Variants of an antibody Fv against the ATP synthase epsilon chain

The starting design is an antibody Fv that sits against the strands of the ATP synthase epsilon chain. All structures here are computer models, and every effect on binding is predicted from them rather than measured.

Target: MSALKVELVAADRKVWEGEAASVSARSIDGELGILPGHTPLLGVLVTGDVRIHTGGGTETVTIDSGFLSVDHDRVVIVADNVDAASLTSAQTA

Starting design: VH: QVQLVQSGAEVKKPGASVKVSCKAFGYTSTIDISHWVRQAPGQGLEWVGWIIFLVGLTNYAQKFQGRVTMTRDTSISTAYMELSRLRSDDTAVYYCARLGFGPSLNYIWGQGTMVTVSS VL: DIQMTQSPSSVSASVGDRVTIACRASESVSNLLNWYQQRPGKAPQLLIYAASSLQSGVPSRFSGSGSGTDFTLTINSLQPEDFATYYCQQLPSEPFTFGGGTKLEIK

Predicted complex (target, then binder):
Amino acid sequence: MSALKVELVAADRKVWEGEAASVSARSIDGELGILPGHTPLLGVLVTGDVRIHTGGGTETVTIDSGFLSVDHDRVVIVADNVDAASLTSAQTA
Amino acid sequence: QVQLVQSGAEVKKPGASVKVSCKAFGYTSTIDISHWVRQAPGQGLEWVGWIIFLVGLTNYAQKFQGRVTMTRDTSISTAYMELSRLRSDDTAVYYCARLGFGPSLNYIWGQGTMVTVSS
Amino acid sequence: DIQMTQSPSSVSASVGDRVTIACRASESVSNLLNWYQQRPGKAPQLLIYAASSLQSGVPSRFSGSGSGTDFTLTINSLQPEDFATYYCQQLPSEPFTFGGGTKLEIK
């Protein structure tokens, strides 16, 4: 049993951090879904929602653009113009 | 209007190290990725690695693991690539390329830095 | 590592010709393939991303097609500025390998 360790970082703050069962986002070449065990990937994200599926439900963050890196179950998302109003709990630095 | 300017050509002896810089002008963004690509004289393109500017996260091609270090200084919009234990087959032009944010991707390339390794 | 094989390694053509350049991956890369143009003495420039999407500012005479392992760059009605070397690059798998290049020369 494994989980993703996820960080979502904007230019001015760390927006979200925690463990997740999966992450999905919109990339330049279609919908991108990340599960534990995913091979190393660097994705280019376009305008849309980043969805983080946790044990407590789904956290949704709307972004204009960004990048997603996954490697050994570590997911780092860097994003611009983040709308995190729908997050139930945001991590602050 | 975005421009990447790389540091000047270097001549090094085998065993030495080289550090190439790549400074962005025209905008400053901490949420882009700097790729490094090299090209030996008369040869094709070879990917070296990337660094995510905002967080400093790096990934290197296996061939360069243990010899390459990529860093950045967000305050001056500059990425760096350092290659150690140089050997003659490291002679190449080293390019930086930055991915910008926006509706269309901007693959902005620097002018290249010639690194010559000779005894 | 995914091996990217370009063919031909060079091609001679005249202004106005239609030229195709092939790129084959050793395993599937879906549609995550870029094409670059490099003029002599210059840095590469992106032409096509995601196999078939034209980068902003690239003339419509350039087109890309393919998915999986087989990809094609097509230049319809060559212009003098198109004589350059062309590279493909796969993106899903690190290292992000390039093809060996195709040099397009004036006949």
């Amino acid at each position: 049993m494994s989980a993703l360790k996820v960080e979502l970082v904007a230019a001015d703050r760390k927006v979200w951090e925690g463990e997740a069962a999966s992450v999905s986002a919109r990339s330049i070449d279609g919908e991108l879904g990340i599960l534990p065990g995913h091979t190393p990937l660097l994705g280019v994200l376009v305008t849309g929602d980043v969805r983080i599926h946790t044990g407590g439900g789904t956290e949704t963050v709307t972004i204009d653009s960004g990048f997603l890196s996954v490697d050994h179950d570590r997911v780092v998302i860097v994003a611009d113009n983040v709308d995190a109003a729908s997050l139930t709990s945001a991590q602050t630095a | 209007q975005v421009q990447l300017v790389q540091s000047g050509a270097e001549v090094k002896k085998p065993g030495a190290s080289v550090k190439v810089s790549c400074k962005a002008f025209g905008y400053t963004s901490t949420i882009d990725i700097s790729h490094w690509v090299r090209q030996a004289p008369g040869q094709g393109l070879e990917w070296v690695g990337w660094i995510i500017f905002l967080v400093g996260l790096t990934n290197y091609a296996q061939k360069f693991q243990g010899r390459v270090t990529m860093t950045r200084d967000t305050s001056i919009s500059t990425a760096y690539m350092e290659l150690s234990r140089l050997r003659s087959d490291d002679t190449a032009v080293y390019y930086c390329a930055r991915l910008g944010f926006g509706p269309s991707l901007n693959y902005i390339w620097g002018q290249g830095t010639m690194v010559t390794v000779s005894s | 590592d995914i091996q990217m094989t370009q063919s031909p390694s060079s091609v001679s053509a005249s202004v106005g010709d239609r030229v195709t350049i092939a790129c084959r991956a050793s395993e599937s890369v879906s549609n995550l393939l870029n094409w670059y143009q490099q003029r002599p003495g210059k840095a590469p420039q992106l032409l096509i991303y995601a196999a078939s999407s034209l980068q902003s500012g690239v003339p419509s005479r350039f087109s890309g097609s393919g998915s999986g392992t087989d990809f094609t760059l097509t230049i319809n009605s060559l212009q003098p500025e198109d004589f350059a070397t062309y590279y493909c690059q796969q993106l899903p798998s690190e290292p992000f390998t390039f093809g060996g290049g195709t040099k397009l020369e004036i006949k």

Binder residues carry H: for the heavy chain or L: for the light chain, and target residues have no prefix. Numbering is sequential along each chain.

The interface is mostly nonpolar. In CDR-H2, H:I52, H:L54, H:V55 and H:L57 cover a patch formed by target V9, A11, V76 and V78. H:I33, H:W50, H:L99 and L:F96 gather around L42 and F67, while H:F101 lies along S65, G66 and F67. H:I31 meets A11 and D80, H:L105 reaches I28 and V44, and L:L32 rests against the loop residue D29. Each round edits the template, meaning the best design so far.

1. Q: What does L:L32F do in CDR-L1? A: Expected affinity is about the same, so the template stays. Phenylalanine rests on target D29 as leucine did. L:N31 gains a hydrogen bond to D29 and H:F101 reaches V44, while H:L105 leaves I28, with no clear net benefit.

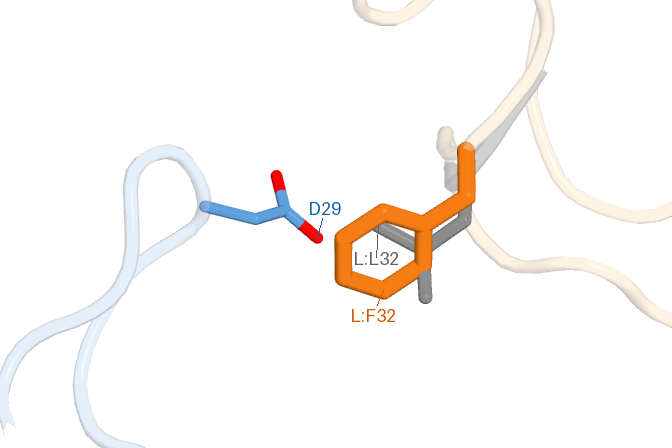
L:L32F beside target D29, with the old side chain gray, the new one orange and the target blue. Throughout, dashed lines are the polar contacts of just the one model drawn; a bond that most other predictions lack is treated as absent in the text.

2. Q: How does H:F101L in CDR-H3 fare? A: It is expected to enhance affinity and becomes the template. Leucine keeps the ring's contacts with target S65, G66 and F67, while H:W50 gains S69 and H:L105 loses I28. A smaller side chain may fit more easily against this strand.

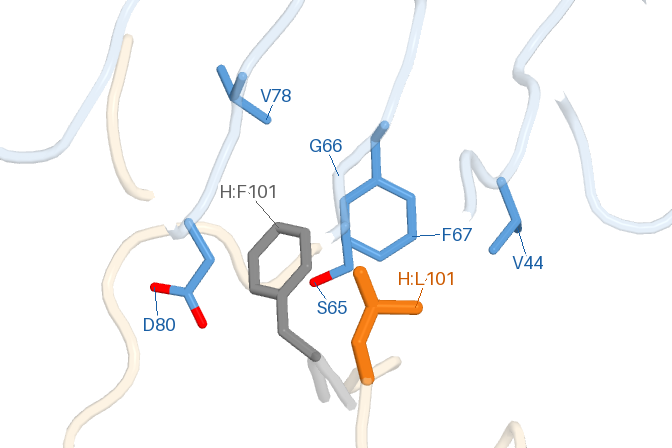
H:F101L with target S65, G66 and F67.

3. Q: What follows from H:L54F in CDR-H2? A: This edit is expected to reduce affinity sharply and is dropped. Leucine sits against target V9, A11 and V78, and a rigid ring may be too bulky there. That remains an inference, since the variant cannot be placed reliably on the target.

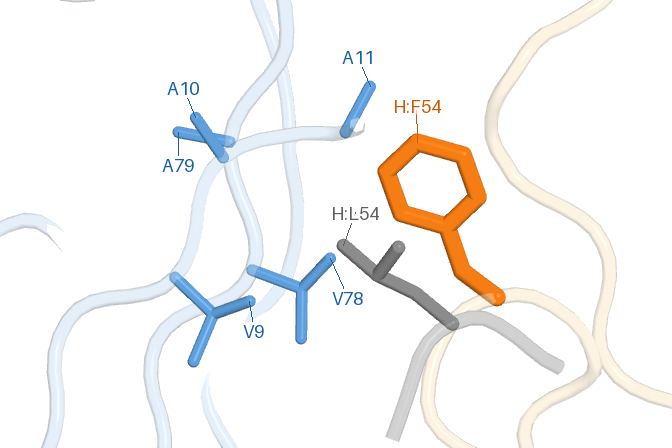
H:L54F with target V9, A11 and V78.

4. Q: What happens with H:L57Y, H:N59K and L:P92W together? A: Predicted affinity falls steeply, and the template stands. In it, H:L57 lies on target V76, H:N59 grazes D71 and L:P92 grazes P40. All three replacements are larger, so crowding is plausible, but the variant has no dependable bound model and no single edit can be blamed.

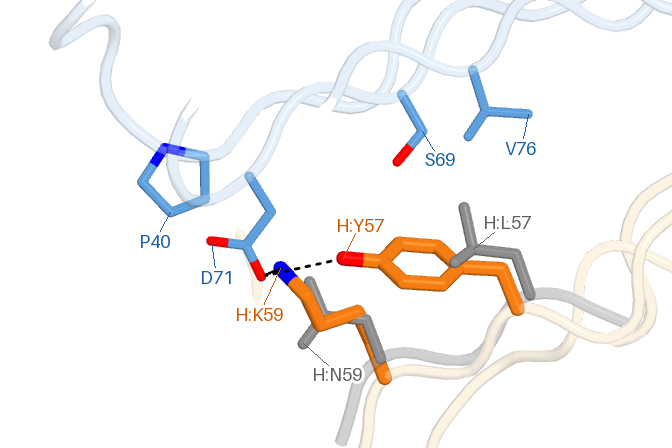
H:L57Y and H:N59K with target P40, S69, D71 and V76.

5. Q: What is the effect of H:L101A? A: Alanine is expected to enhance affinity and is carried forward. It gives up target G66 but still touches S65 and F67, and H:L105 regains I28. Less bulk at this position may let CDR-H3 settle more comfortably against the strand.

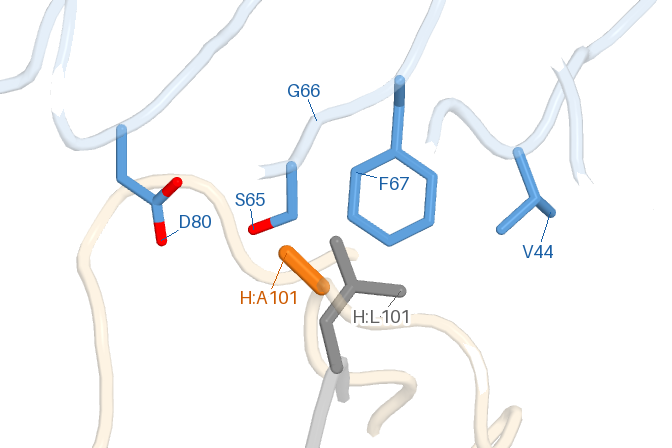
H:L101A with target S65, G66 and F67.

6. Q: How do H:I31F, H:D32E and L:L32N fare as a set? A: They are expected to reduce affinity greatly, and none is kept. In the template, H:I31 contacts target V78, A79 and D80, H:D32 has no stable target partner, and L:L32 rests on D29. The variant's placement is uncertain. The added ring or the loss of a nonpolar leucine could matter, but their effects cannot be separated.

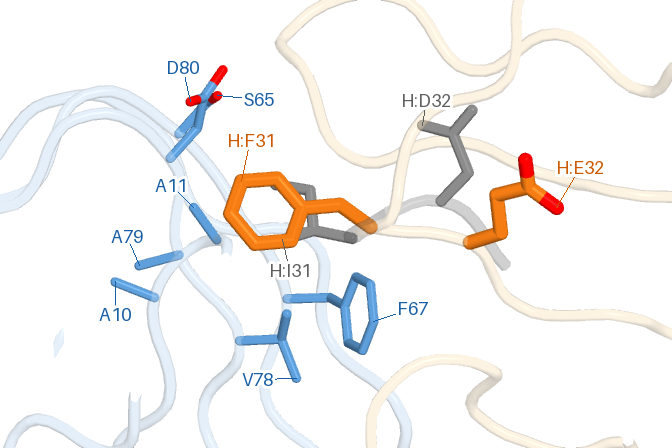
H:I31F and H:D32E with target A11, F67, V78, A79 and D80.

7. Q: What does H:I52V do in CDR-H2? A: A large reduction in affinity is expected, so isoleucine stays. It presses on target V78, whereas the valine variant finds no convincing bound position. Valine is only one carbon smaller, which suggests that the full reach of isoleucine is needed to fill this nonpolar spot.

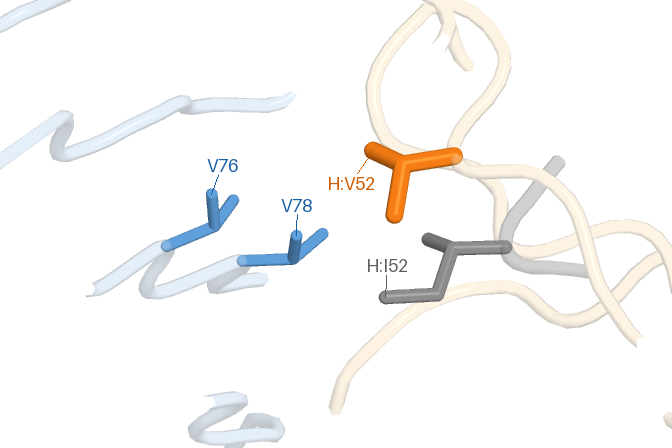
H:I52V with target V76 and V78.

8. Q: What comes of combining H:I31Y, H:N59K and H:A101V? A: The combination is expected to reduce affinity severely and is set aside. It enlarges side chains facing target V78, A79 and D80 (H:I31), D71 (H:N59, only lightly), and S65 and F67 (H:A101). No trustworthy complex emerges. An aromatic at H:31 and lysine at H:59 have each appeared in another poor variant, but neither is tested alone.

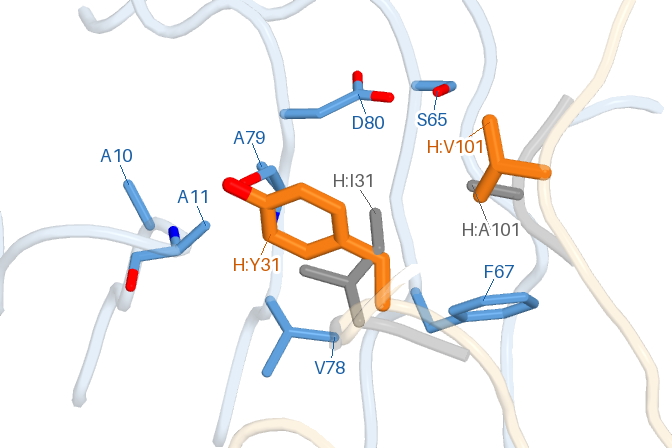
H:I31Y and H:A101V laid onto the template's pose, with target S65, F67, V78, A79 and D80.

9. Q: What happens with H:I33V, H:G100I and L:N31S together? A: This set is expected to enhance affinity, and all three edits enter the template. Their own contacts hardly change: H:V33 still meets target L42 and F67, H:I100 only brushes F67, and L:S31 only brushes D29. Elsewhere, H:I31 gains A11 and F67 while H:L105 loses I28. Repacking around F67 may help, though no one edit can take the credit.

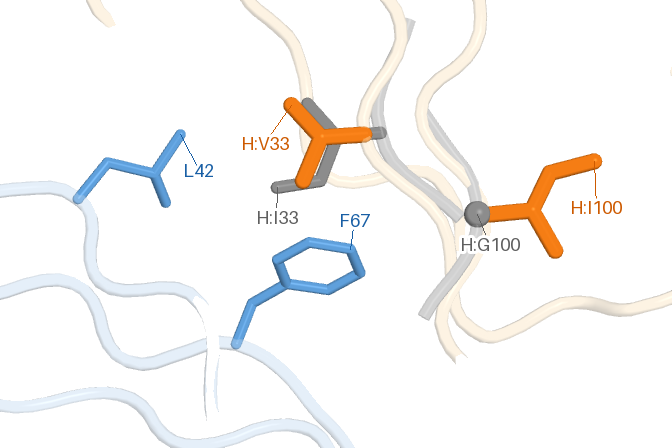
H:I33V and H:G100I with target L42 and F67.

10. Q: How does H:S34T in CDR-H1 fare? A: It is expected to leave affinity much as it was, and serine stays. Neither side chain has a lasting contact with the target, which probably explains why the extra methyl group matters little.

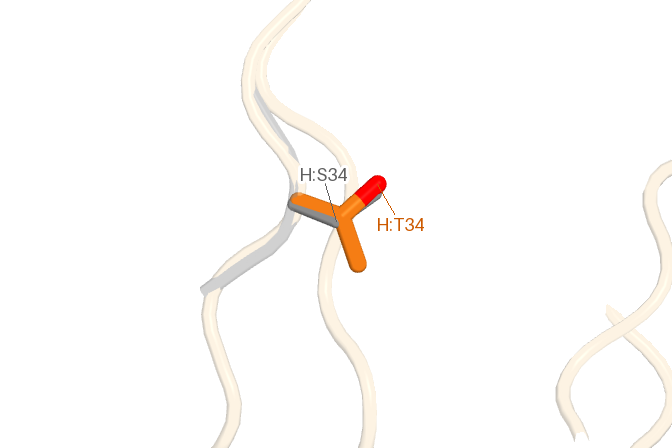
H:S34T, with no target residue near enough to be drawn.

11. Q: What is the effect of L:S30N in CDR-L1? A: Predicted affinity holds steady, and the template is unchanged. Serine forms a hydrogen bond with target D29, whereas asparagine only skims it. The bond seems to add little, perhaps because water can satisfy the same groups.

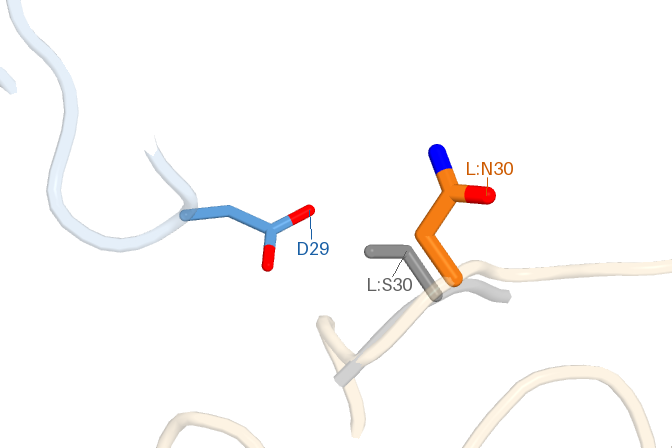
L:S30N with target D29.

12. Q: What does L:P92K do in CDR-L3? A: Lysine is expected to enhance affinity and joins the template. Proline lightly touches target P40 and L41, and lysine merely brushes L41, so these contacts do not explain the gain. A backbone hydrogen bond appears between L:S31 and D29, hinting that replacing the rigid proline lets the light-chain loops adjust.

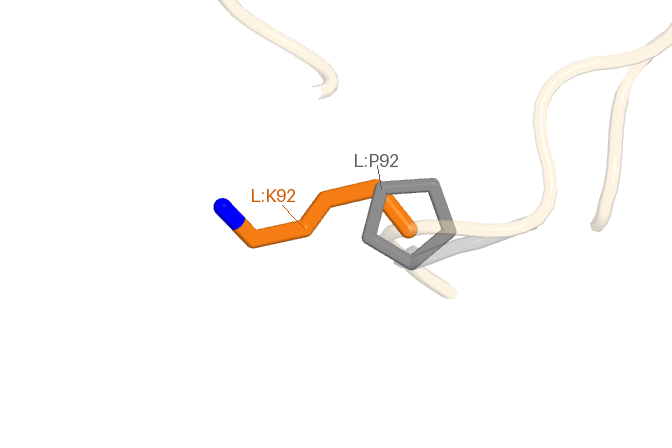
L:P92K, with no target residue near enough to be drawn.

13. Q: What follows from H:L54Q? A: The edit is expected to reduce affinity, so leucine remains. Glutamine keeps target V78 but loses V9 and A11, and the backbone bond between L:S31 and D29 also goes. A polar amide is probably a poor match for this nonpolar patch.

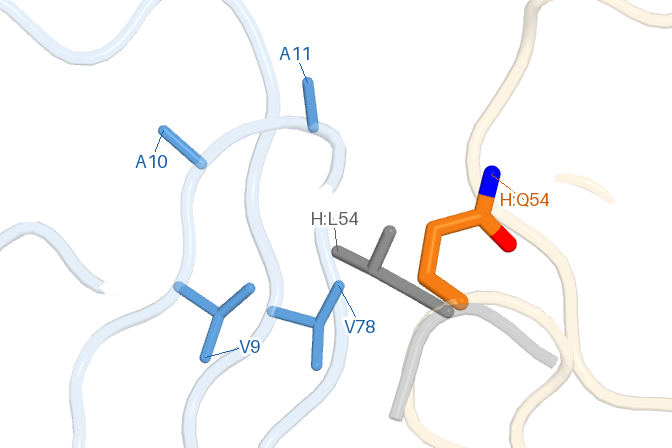
H:L54Q with target V9, A11 and V78.

14. Q: How does H:I31V in CDR-H1 fare? A: Little change in affinity is expected, and isoleucine is retained. Valine holds target F67, V78 and A79 but no longer reaches D80, and L:S31 loses its backbone bond to D29. The nonpolar contacts that survive may be the ones that matter most here.

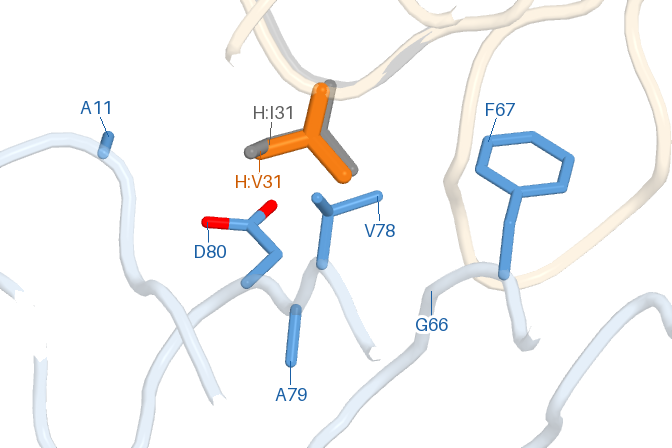
H:I31V with target F67, V78, A79 and D80.

15. Q: What is the effect of H:A101S? A: Expected affinity stays level, so the template keeps alanine. Serine still touches target F67 and swaps simple contact with S65 for a hydrogen bond. It is small enough to fit, but the new bond may only repay the cost of taking its hydroxyl out of water.

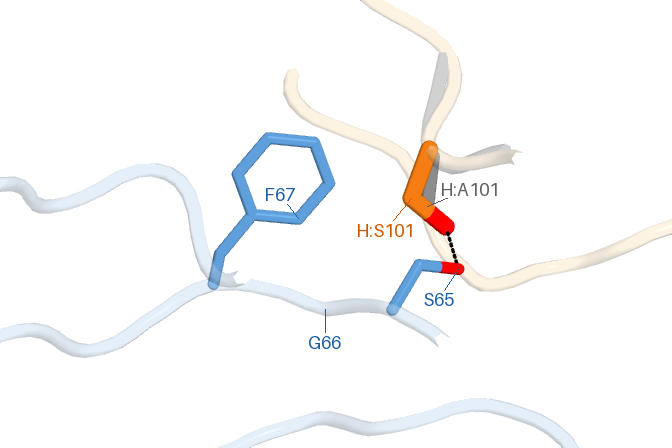
H:A101S with target S65, G66 and F67.

16. Q: What does L:S30T do? A: It is predicted to be about neutral for affinity and is not adopted. Threonine, which also carries a hydroxyl, preserves serine's hydrogen bond to target D29, and its methyl group finds no new partner.

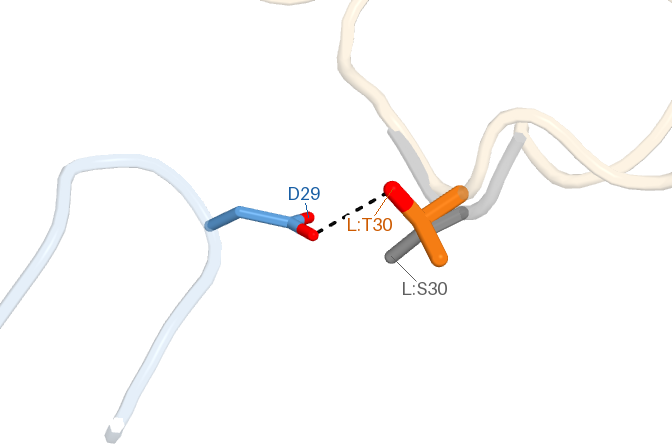
L:S30T with target D29.

The best design is the template from round 12, which differs from the start by H:I33V, H:G100I, H:F101A, L:N31S and L:P92K. Together these edits are expected to enhance affinity greatly, and the interface is modelled with confidence.

Final design: VH: QVQLVQSGAEVKKPGASVKVSCKAFGYTSTIDVSHWVRQAPGQGLEWVGWIIFLVGLTNYAQKFQGRVTMTRDTSISTAYMELSRLRSDDTAVYYCARLIAGPSLNYIWGQGTMVTVSS VL: DIQMTQSPSSVSASVGDRVTIACRASESVSSLLNWYQQRPGKAPQLLIYAASSLQSGVPSRFSGSGSGTDFTLTINSLQPEDFATYYCQQLKSEPFTFGGGTKLEIK

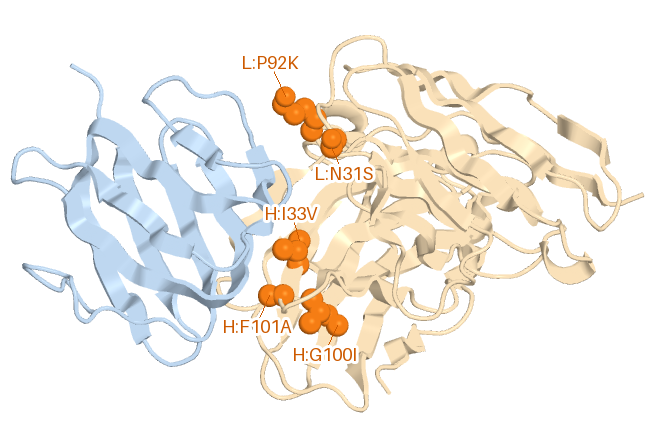
The whole final complex, with the target pale blue, the binder pale orange and the side chains that differ from the start as orange spheres.

The predictions favor a binder that covers the target's strands with closely fitted nonpolar side chains. On the V9, A11, V76 and V78 patch, they favor isoleucine at H:52 and leucine at H:54, accompanied by H:V55 and H:L57. Target L42 and F67 are covered by H:V33, H:W50, H:L99 and L:F96, none of which is tested individually. Either isoleucine or valine suits H:31, bridging F67 and V78, while H:101 does best with a small residue, alanine or serine, against S65 and F67.

The light chain's contacts with target D29 look more forgiving, accepting serine, threonine or asparagine at L:30 and leucine or phenylalanine at L:32. Lysine is preferred to proline at L:92, and an extra hydrogen bond is not in itself a sign of higher predicted affinity.

The predictions argue against shortening H:I52, putting an aromatic ring or a polar amide at H:54, and returning bulk to H:101. Aromatics at H:31, H:57 or L:92 and lysine at H:59 also call for caution, although the evidence against them comes only from combined edits.